# Nanobody substitutions against a MIP18 family-like domain-containing protein

The target is a MIP18 family-like domain-containing protein from Bacilli.

Target sequence: MRVVTEEQVRTVLMDVLDPEIQIDIVNLGMVYGIDIQDGGKRVKVTVTLTTMGCPLFDDIKEQIIEKVSELEGVEEVDVELTFDPPWDKEMMSEEAKLVFKYLF

Starting nanobody (VHH) binder, numbered sequentially along the chain: EVQLVESGGGLVQPGGSLRLSCAASGFIDSFFLAGWFRQAPGQEREFVALILTDTGGTDYSDSAKGRFTISRDNAKNTVYLQMNSLKPEDTGVYFCAAIAKRIIGGRRRILFYWGQGTQVTVSS

Predicted complex (target, then binder):
């Protein structure tokens, strides 16, 4: 059977939006790790929260579980919150940095 | 669905010029920002130039300043990058990018659009 890849997981995480900023968590640099376990049946996603008033973790966690669970072969999704290292604005993609420079 | 299509890439000698075009199609709202990025083999995608669609303000990377000019044709929904005095280090795939602000379901959303890229090769 085909095993889900980190790339596929990262792609669907681009549909997970910070509810306040409305930019995806990948471009915001909030995804610290993706771990594929149990032959692709279990996916662990490690994320942080921004210092720019990111909403409560529960909303982002629910979106992650929803989107990653849609991938073929995935049966369980774990979401881990960490602040090590603390999030920094330099972790954002270059395009996301442009949004902050010119939109906010 | 919005699509960005780049054109104008090619092979050119050092010191030459190319003009890249980025045409937007599909549902077209005003983008608030349009720009160009490039990626050389084995390197990360890097910013080249941008234009703000409401003011016409522009910004350039250090490597592009003085040699490249970004411009926009509102009537054609097309953004251009005029590249002069090209150097071998300008070689790479050039991607058009656009950033939109839309109201969807009563909420403001930030949307990122990318083209597929056009190859620019600067070589003797």
């Amino acid at each position: 059977m085909r095993v889900v890849t980190e790339e596929q997981v990262r792609t669907v995480l681009m549909d997970v939006l910070d509810p306040e900023i409305q930019i995806d968590i990948v471009n915001l640099g909030m995804v610290y790790g993706i771990d594929i376990q149990d032959g692709g049946k279990r996916v662990k996603v490690t994320v942080t929260l921004t210092t720019m008033g990111c909403p409560l973790f529960d909303d982002i966690k629910e979106q992650i579980i929803e989107k990653v669970s849609e991938l073929e072969g995935v049966e369980e999704v774990d979401v881990e919150l960490t602040f090590d290292p603390p999030w920094d604005k330099e972790m954002m993609s270059e395009e996301a940095k442009l949004v902050f420079k010119y939109l906010f | 669905e919005v699509q960005l299509v780049e054109s104008g890439g090619g092979l050119v000698q050092p010191g030459g010029s190319l003009r890249l075009s980025c045409a937007a199609s599909g549902f077209i709202d005003s983008f608030f920002l349009a720009g160009w990025f490039r990626q050389a083999p084995g390197q990360e995608r890097e910013f080249v130039a941008l234009i703000l669609t409401d003011t016409g303000g522009t910004d350039y990377s250090d490597s592009a300043k003085g040699r490249f000019t970004i411009s926009r044709d509102n009537a054609k929904n097309t953004v251009y990058l005029q590249m002069n005095s090209l150097k071998p280090e300008d070689t790479g795939v050039y991607f058009c990018a656009a950033i939109a602000k839309r109201i969807i379901g009563g909420r403001r959303r930030i949307l990122f659009y990318w083209g597929q890229g056009t190859q620019v090769t600067v070589s003797s």

All structures and outcomes below are computed rather than measured, and real binding may differ.

## Design 1: L33→Y and R107→F

Computationally, the binder carrying L33→Y in CDR1 and R107→F in CDR3 binds less favorably than the parent sequence, meaning the best design so far, here the starting one. Both substitutions add aromatic bulk, and the second removes a positive charge. Neither binder is placed reliably on the target, so contacts cannot explain the decline, and the two effects cannot be separated. Neither substitution is kept.

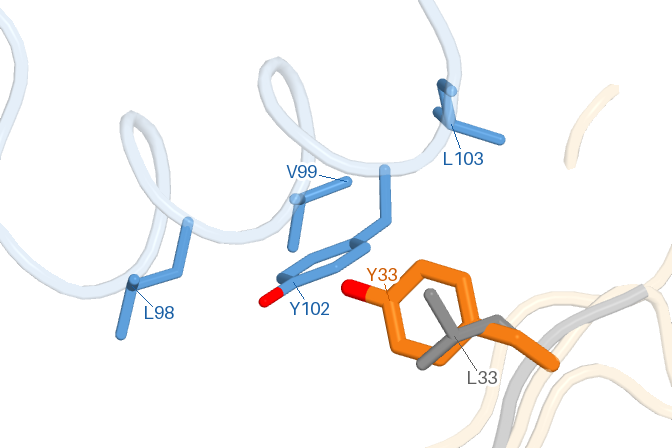
L33→Y near target L98, V99, Y102 and L103, with the old binder overlaid on the new pose, the old side chain gray, the new one orange and target residues blue. The close-ups each come from a single predicted structure, whose polar contacts are dashed; a bond that most other predictions lack is treated as absent in the text.

## Design 2: L50→Q

Introducing L50→Q into CDR2 lowers the binder's predicted affinity for the target. Glutamine puts a polar amide where leucine offers only hydrocarbon. Lost hydrophobic surface is a possible cause, but the binding mode is uncertain both before and after the change. The parent sequence retains L50.

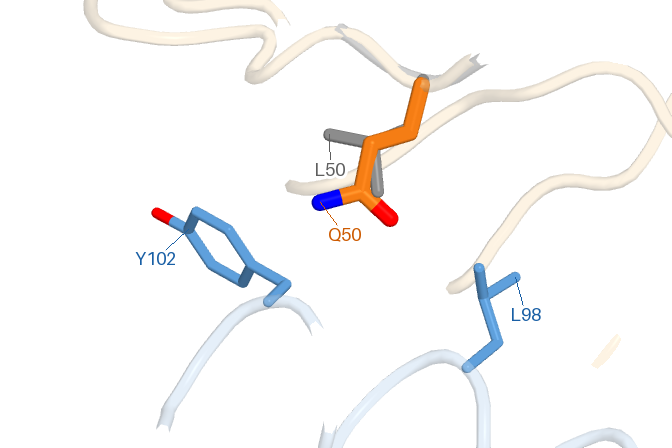
L50→Q beside target L98 and Y102, with the old binder overlaid on the new pose.

## Design 3: I110→T

Taken on its own, I110→T in CDR3 appears to disfavor binding in the model. Threonine is β-branched like isoleucine, but it is smaller and carries a hydroxyl. With no dependable placement for either binder, the loss cannot be traced to a particular contact. The starting design remains the parent sequence.

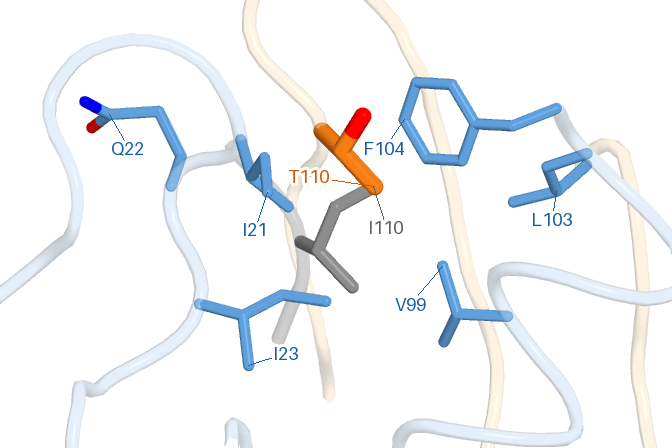
I110→T among target I21, Q22, I23, V99, L103 and F104.

## Design 4: L33→I

Here L33→I in CDR1 raises predicted binding. Whereas the parent sequence has no well-defined position on the target, this design does, with binder I33 resting against the helical target residues L98 and Y102.

Leucine and isoleucine have the same size and similar hydrophobicity, so the gain probably reflects shape: a branch nearer the backbone may fit this surface better. The decline with tyrosine in design 1 is compatible with a preference for a compact side chain, although a second substitution clouds that comparison. L33→I is carried forward.

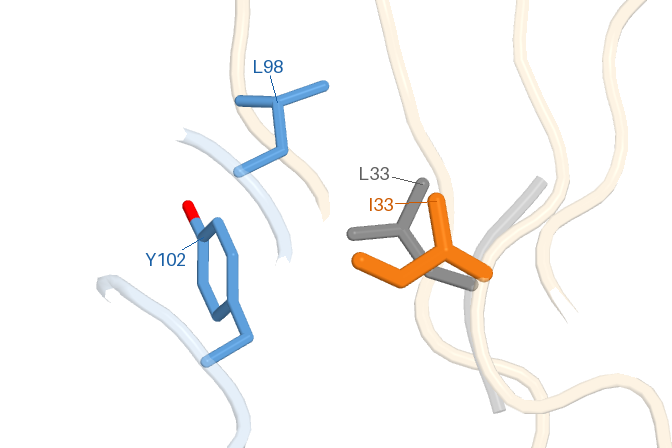
L33→I beside target L98 and Y102.

## Design 5: L50→V and R107→W

The predicted affinity of the design with L50→V and R107→W, set against the parent sequence, comes out behind. In the parent, L50 of CDR2 lies against target L98 and Y102, while R107 of CDR3 grazes target L17 and Q63. The substituted binder can no longer be placed with confidence.

Valine may be too short to reach the target helix, or tryptophan may be a poor replacement for a flexible, charged side chain. Either or both could be responsible, and both are dropped.

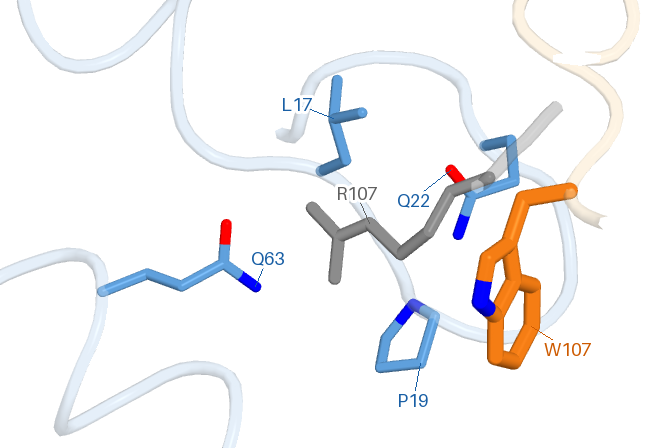
R107→W near target L17, P19, Q22 and Q63.

## Design 6: K101→L

In the computed comparison, the binder carrying K101→L in CDR3 binds less favorably than the parent sequence. Binder K101 has no persistent target contact in the parent, whereas the leucine meets target L103. Elsewhere, binder F32 trades target V99 for Y102, and the hydrogen bond between the backbones of binder I110 and target Q22 disappears.

The added hydrophobic contact seems to come with a rearrangement that costs more than it supplies. The binder keeps K101.

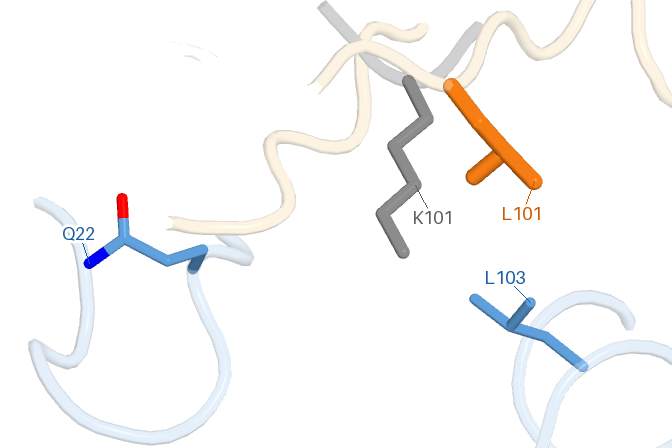
Binder K101→L near target Q22 and L103.

## Design 7: I110→V

Introducing I110→V into CDR3 lowers the modelled affinity. In the parent sequence, binder I110 shares a backbone hydrogen bond with target Q22 and nestles against Q22 and I23 in a target loop and V99 in a target helix. Valine preserves the hydrogen bond and the contacts with I23 and V99, but loses the packing against Q22.

Being one carbon smaller, valine probably fills the space between loop and helix less completely, which would also fit the earlier result with threonine. I110 is retained.

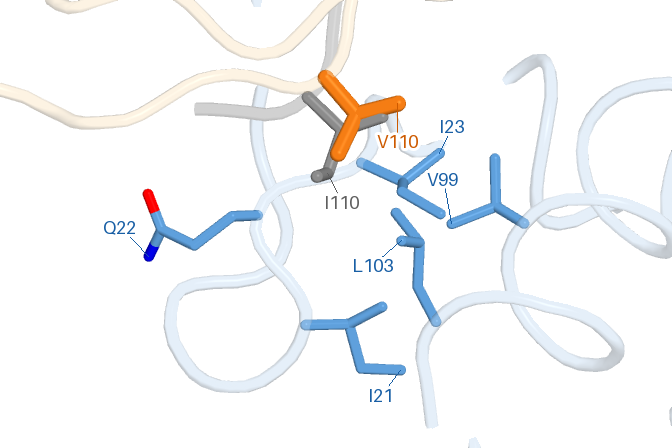
I110→V among target I21, Q22, I23, V99 and L103.

## Design 8: F31→I

On its own, F31→I in CDR1 is predicted to favor binding. Neither phenylalanine nor isoleucine makes a lasting contact with the target here, so the contacts do not explain the gain. An indirect effect of the smaller, β-branched residue on the shape of CDR1 is one possibility. F31→I joins L33→I in the parent sequence.

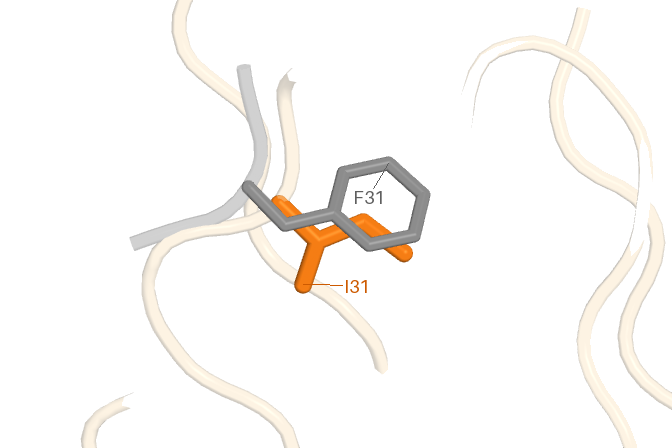
F31→I, with no target residue close enough to be drawn.

## Design 9: L52→Y and R108→N

Here L52→Y in CDR2 and R108→N in CDR3 together lower predicted binding sharply. In the parent sequence, binder L52 sits against target Y102 and binder R108 only brushes target Q22. With both changed, the model finds no reliable binding mode.

A tyrosine might crowd target Y102 where leucine fits, while asparagine removes a charge and could alter CDR3. Neither substitution is tested alone, so the cause remains open. The parent sequence is unchanged.

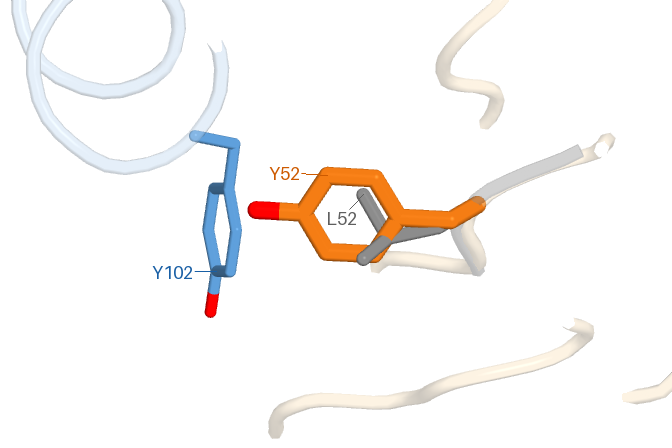
L52→Y beside target Y102, with the variant overlaid on the earlier design's pose.

## Design 10: F112→R

Set against the parent sequence, the computed affinity of the F112→R design comes out far behind. Binder F112, in CDR3, lies among target I23, N27, E95, A96 and V99, bridging stretches that are distant in the target's sequence. With arginine, the binder's placement becomes uncertain.

The flat, nonpolar ring seems well matched to a site lined partly by aliphatic side chains. Arginine's charge would probably be costly to bury there, even with the acidic target E95 nearby. F112 stays.

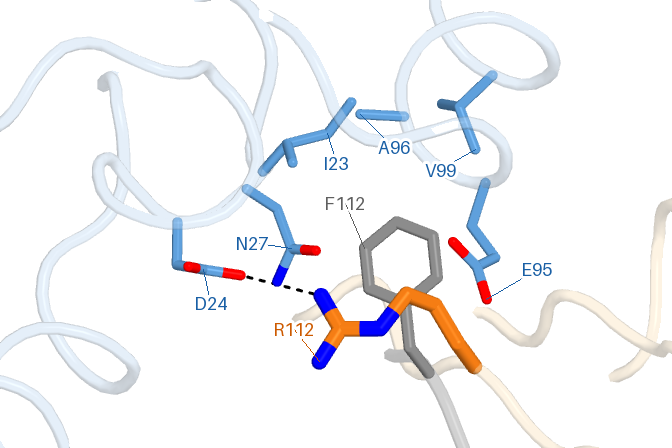
F112→R among target I23, D24, N27, E95, A96 and V99.

## Design 11: F32→K and R108→K

Computationally, the binder carrying F32→K in CDR1 and R108→K in CDR3 binds more favorably than the parent sequence. Binder K32 leans on target L103 as the phenylalanine does, and binder K108 keeps the arginine's marginal contact with target Q22. The new contact arises next door, where binder I33 now also reaches target L103.

The hydrocarbon stem of K32 may supply enough packing while its charged tip remains in water, and removing the ring may let I33 settle closer. The gain nevertheless belongs to the pair, since neither substitution is isolated. Both are carried forward.

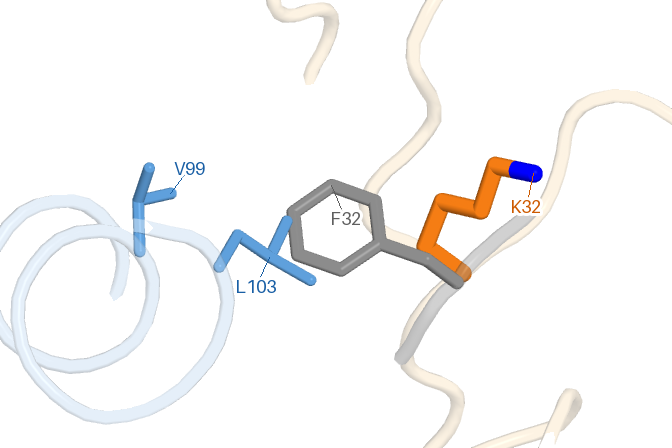
F32→K near target V99 and L103.

## Design 12: L111→G

Introducing L111→G into CDR3 raises the binder's expected affinity. Neither residue engages the target consistently, so direct contacts offer no explanation. The position lies between binder I110 and F112, and glycine's backbone freedom may help these two neighbors sit on the target with less strain. L111→G enters the parent sequence.

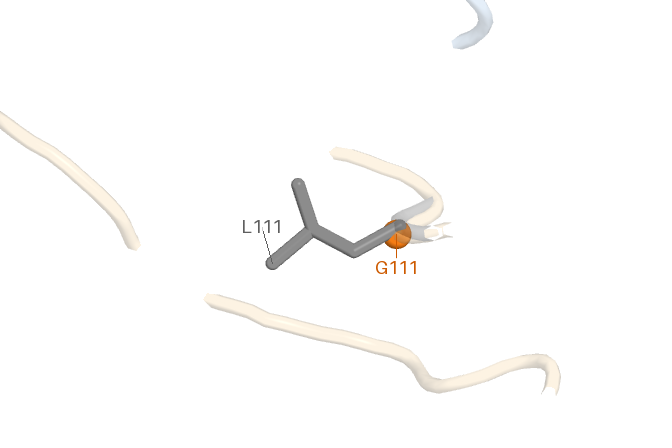
L111→G, with no target residue near enough to be shown.

## Design 13: I110→P

Taken alone, I110→P in CDR3 is predicted to disfavor binding strongly. In the current parent sequence, binder I110 contacts target I23 and V99 and maintains its backbone hydrogen bond with target Q22. The proline design has no trustworthy position on the target.

Proline lacks a backbone amide hydrogen and restricts the chain's geometry. It could therefore disrupt the pairing with Q22 while also giving up isoleucine's reach. The substitution is discarded.

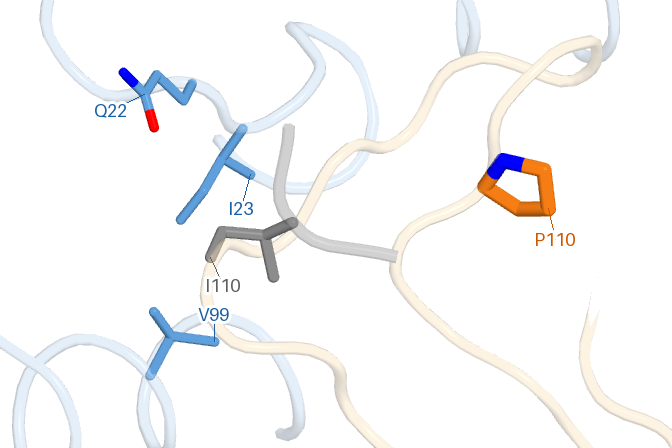
I110→P near target Q22, I23 and V99, with the variant overlaid on the earlier design's pose.

## Design 14: I110→T

Here I110→T, now made in the current parent sequence, greatly lowers predicted binding. The backbone hydrogen bond to target Q22 and the packing against target I23 and V99 are all lost, leaving threonine only a glancing contact with Q22.

Threonine's backbone could in principle form the same bond, which suggests that a sufficiently large hydrophobic side chain is needed to hold this part of CDR3 in place. That reading fits valine, which keeps the bond but still falls short of isoleucine. I110 is again retained.

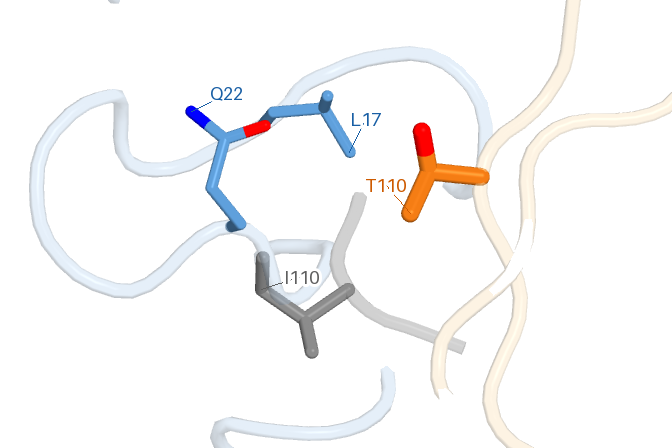
I110→T near target L17 and Q22, with the old binder overlaid on the new pose.

## Design 15: L50→S

The modelled affinity of the L50→S design comes out behind that of the parent sequence. Leucine at this CDR2 position presses against target L98 and Y102, whereas serine scarcely reaches them. The binder's framework residue F37 also loses its contact with target L98.

A small polar side chain probably leaves a gap in the hydrophobic cluster facing this helix. The designs containing polar glutamine or shorter valine are consistent with a need for both reach and nonpolar character. L50 is kept.

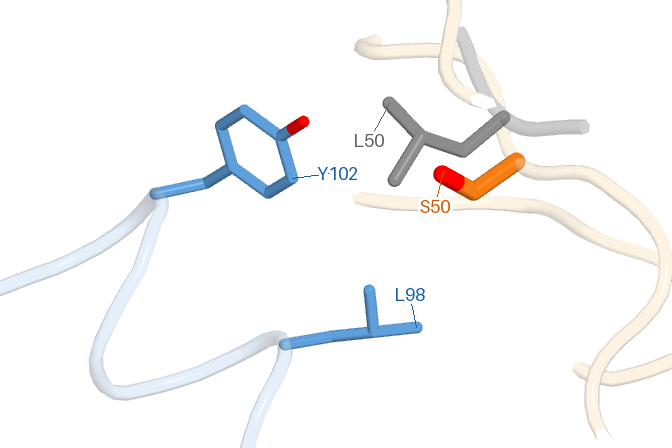
L50→S beside target L98 and Y102.

## Design 16: F112→N

Computationally, the binder carrying F112→N in CDR3 binds far less favorably than the parent sequence. Phenylalanine contacts target I23, N27, E95, A96 and V99, while the asparagine design yields no dependable arrangement of the complex.

Small, neutral asparagine and long, charged arginine both bring large losses, so the likely common cause is removal of the broad nonpolar ring. The parent sequence keeps F112.

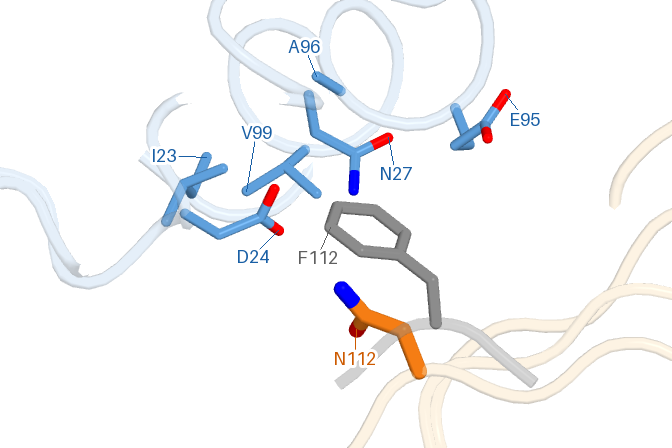
F112→N among target I23, D24, N27, E95, A96 and V99, with the variant overlaid on the earlier design's pose.

## F31→I, F32→K, L33→I, R108→K and L111→G combined

Design 12, which carries these substitutions, is the best of the series. It is predicted to bind far better than the starting design, and its interface is modelled with confidence.

Final sequence: EVQLVESGGGLVQPGGSLRLSCAASGFIDSIKIAGWFRQAPGQEREFVALILTDTGGTDYSDSAKGRFTISRDNAKNTVYLQMNSLKPEDTGVYFCAAIAKRIIGGRKRIGFYWGQGTQVTVSS

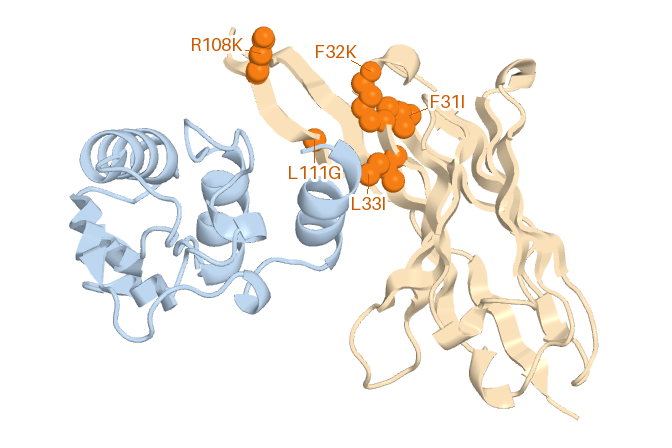
The whole final complex, with the target pale blue, the binder pale orange and the side chains that differ from the start as orange spheres.

## What the predictions favor

The predictions favor a closely fitted hydrophobic surface against the helical target residues L98, V99, Y102 and L103. Binder I33, L50, L52 and I99 supply aliphatic side chains, with isoleucine preferred to leucine at position 33. Framework aromatics extend the surface, F37 and F47 meeting target L98, and F37 and W114 meeting target E95. In CDR3, the favored residues are isoleucine at 110, with its backbone bonded to target Q22, and phenylalanine at 112. Both span target I23 and V99.

Polar contacts accompany this core. Binder D59 forms a salt bridge with target K101 and a hydrogen bond to target Y102. Binder R109 forms a salt bridge with target D15 and a hydrogen bond to the backbone of target M14, while binder R107 hydrogen-bonds to target Q63, and both arginines rest on target L17. No design isolates the value of these interactions. Binder K32 and K101 lie against target L103, so that contact does not seem to require a fully hydrophobic partner. Isoleucine at binder position 31 and glycine at 111 are favored without steady target contact.

The predictions argue against shorter or polar side chains at binder positions 50 and 110, proline at 110, and polar or charged replacements at 112. Aromatics at 33, 52 and 107 warrant caution, although they appear only in paired substitutions. A new hydrophobic contact, as with leucine at binder position 101, does not appear worth the loss of the backbone hydrogen bond to target Q22.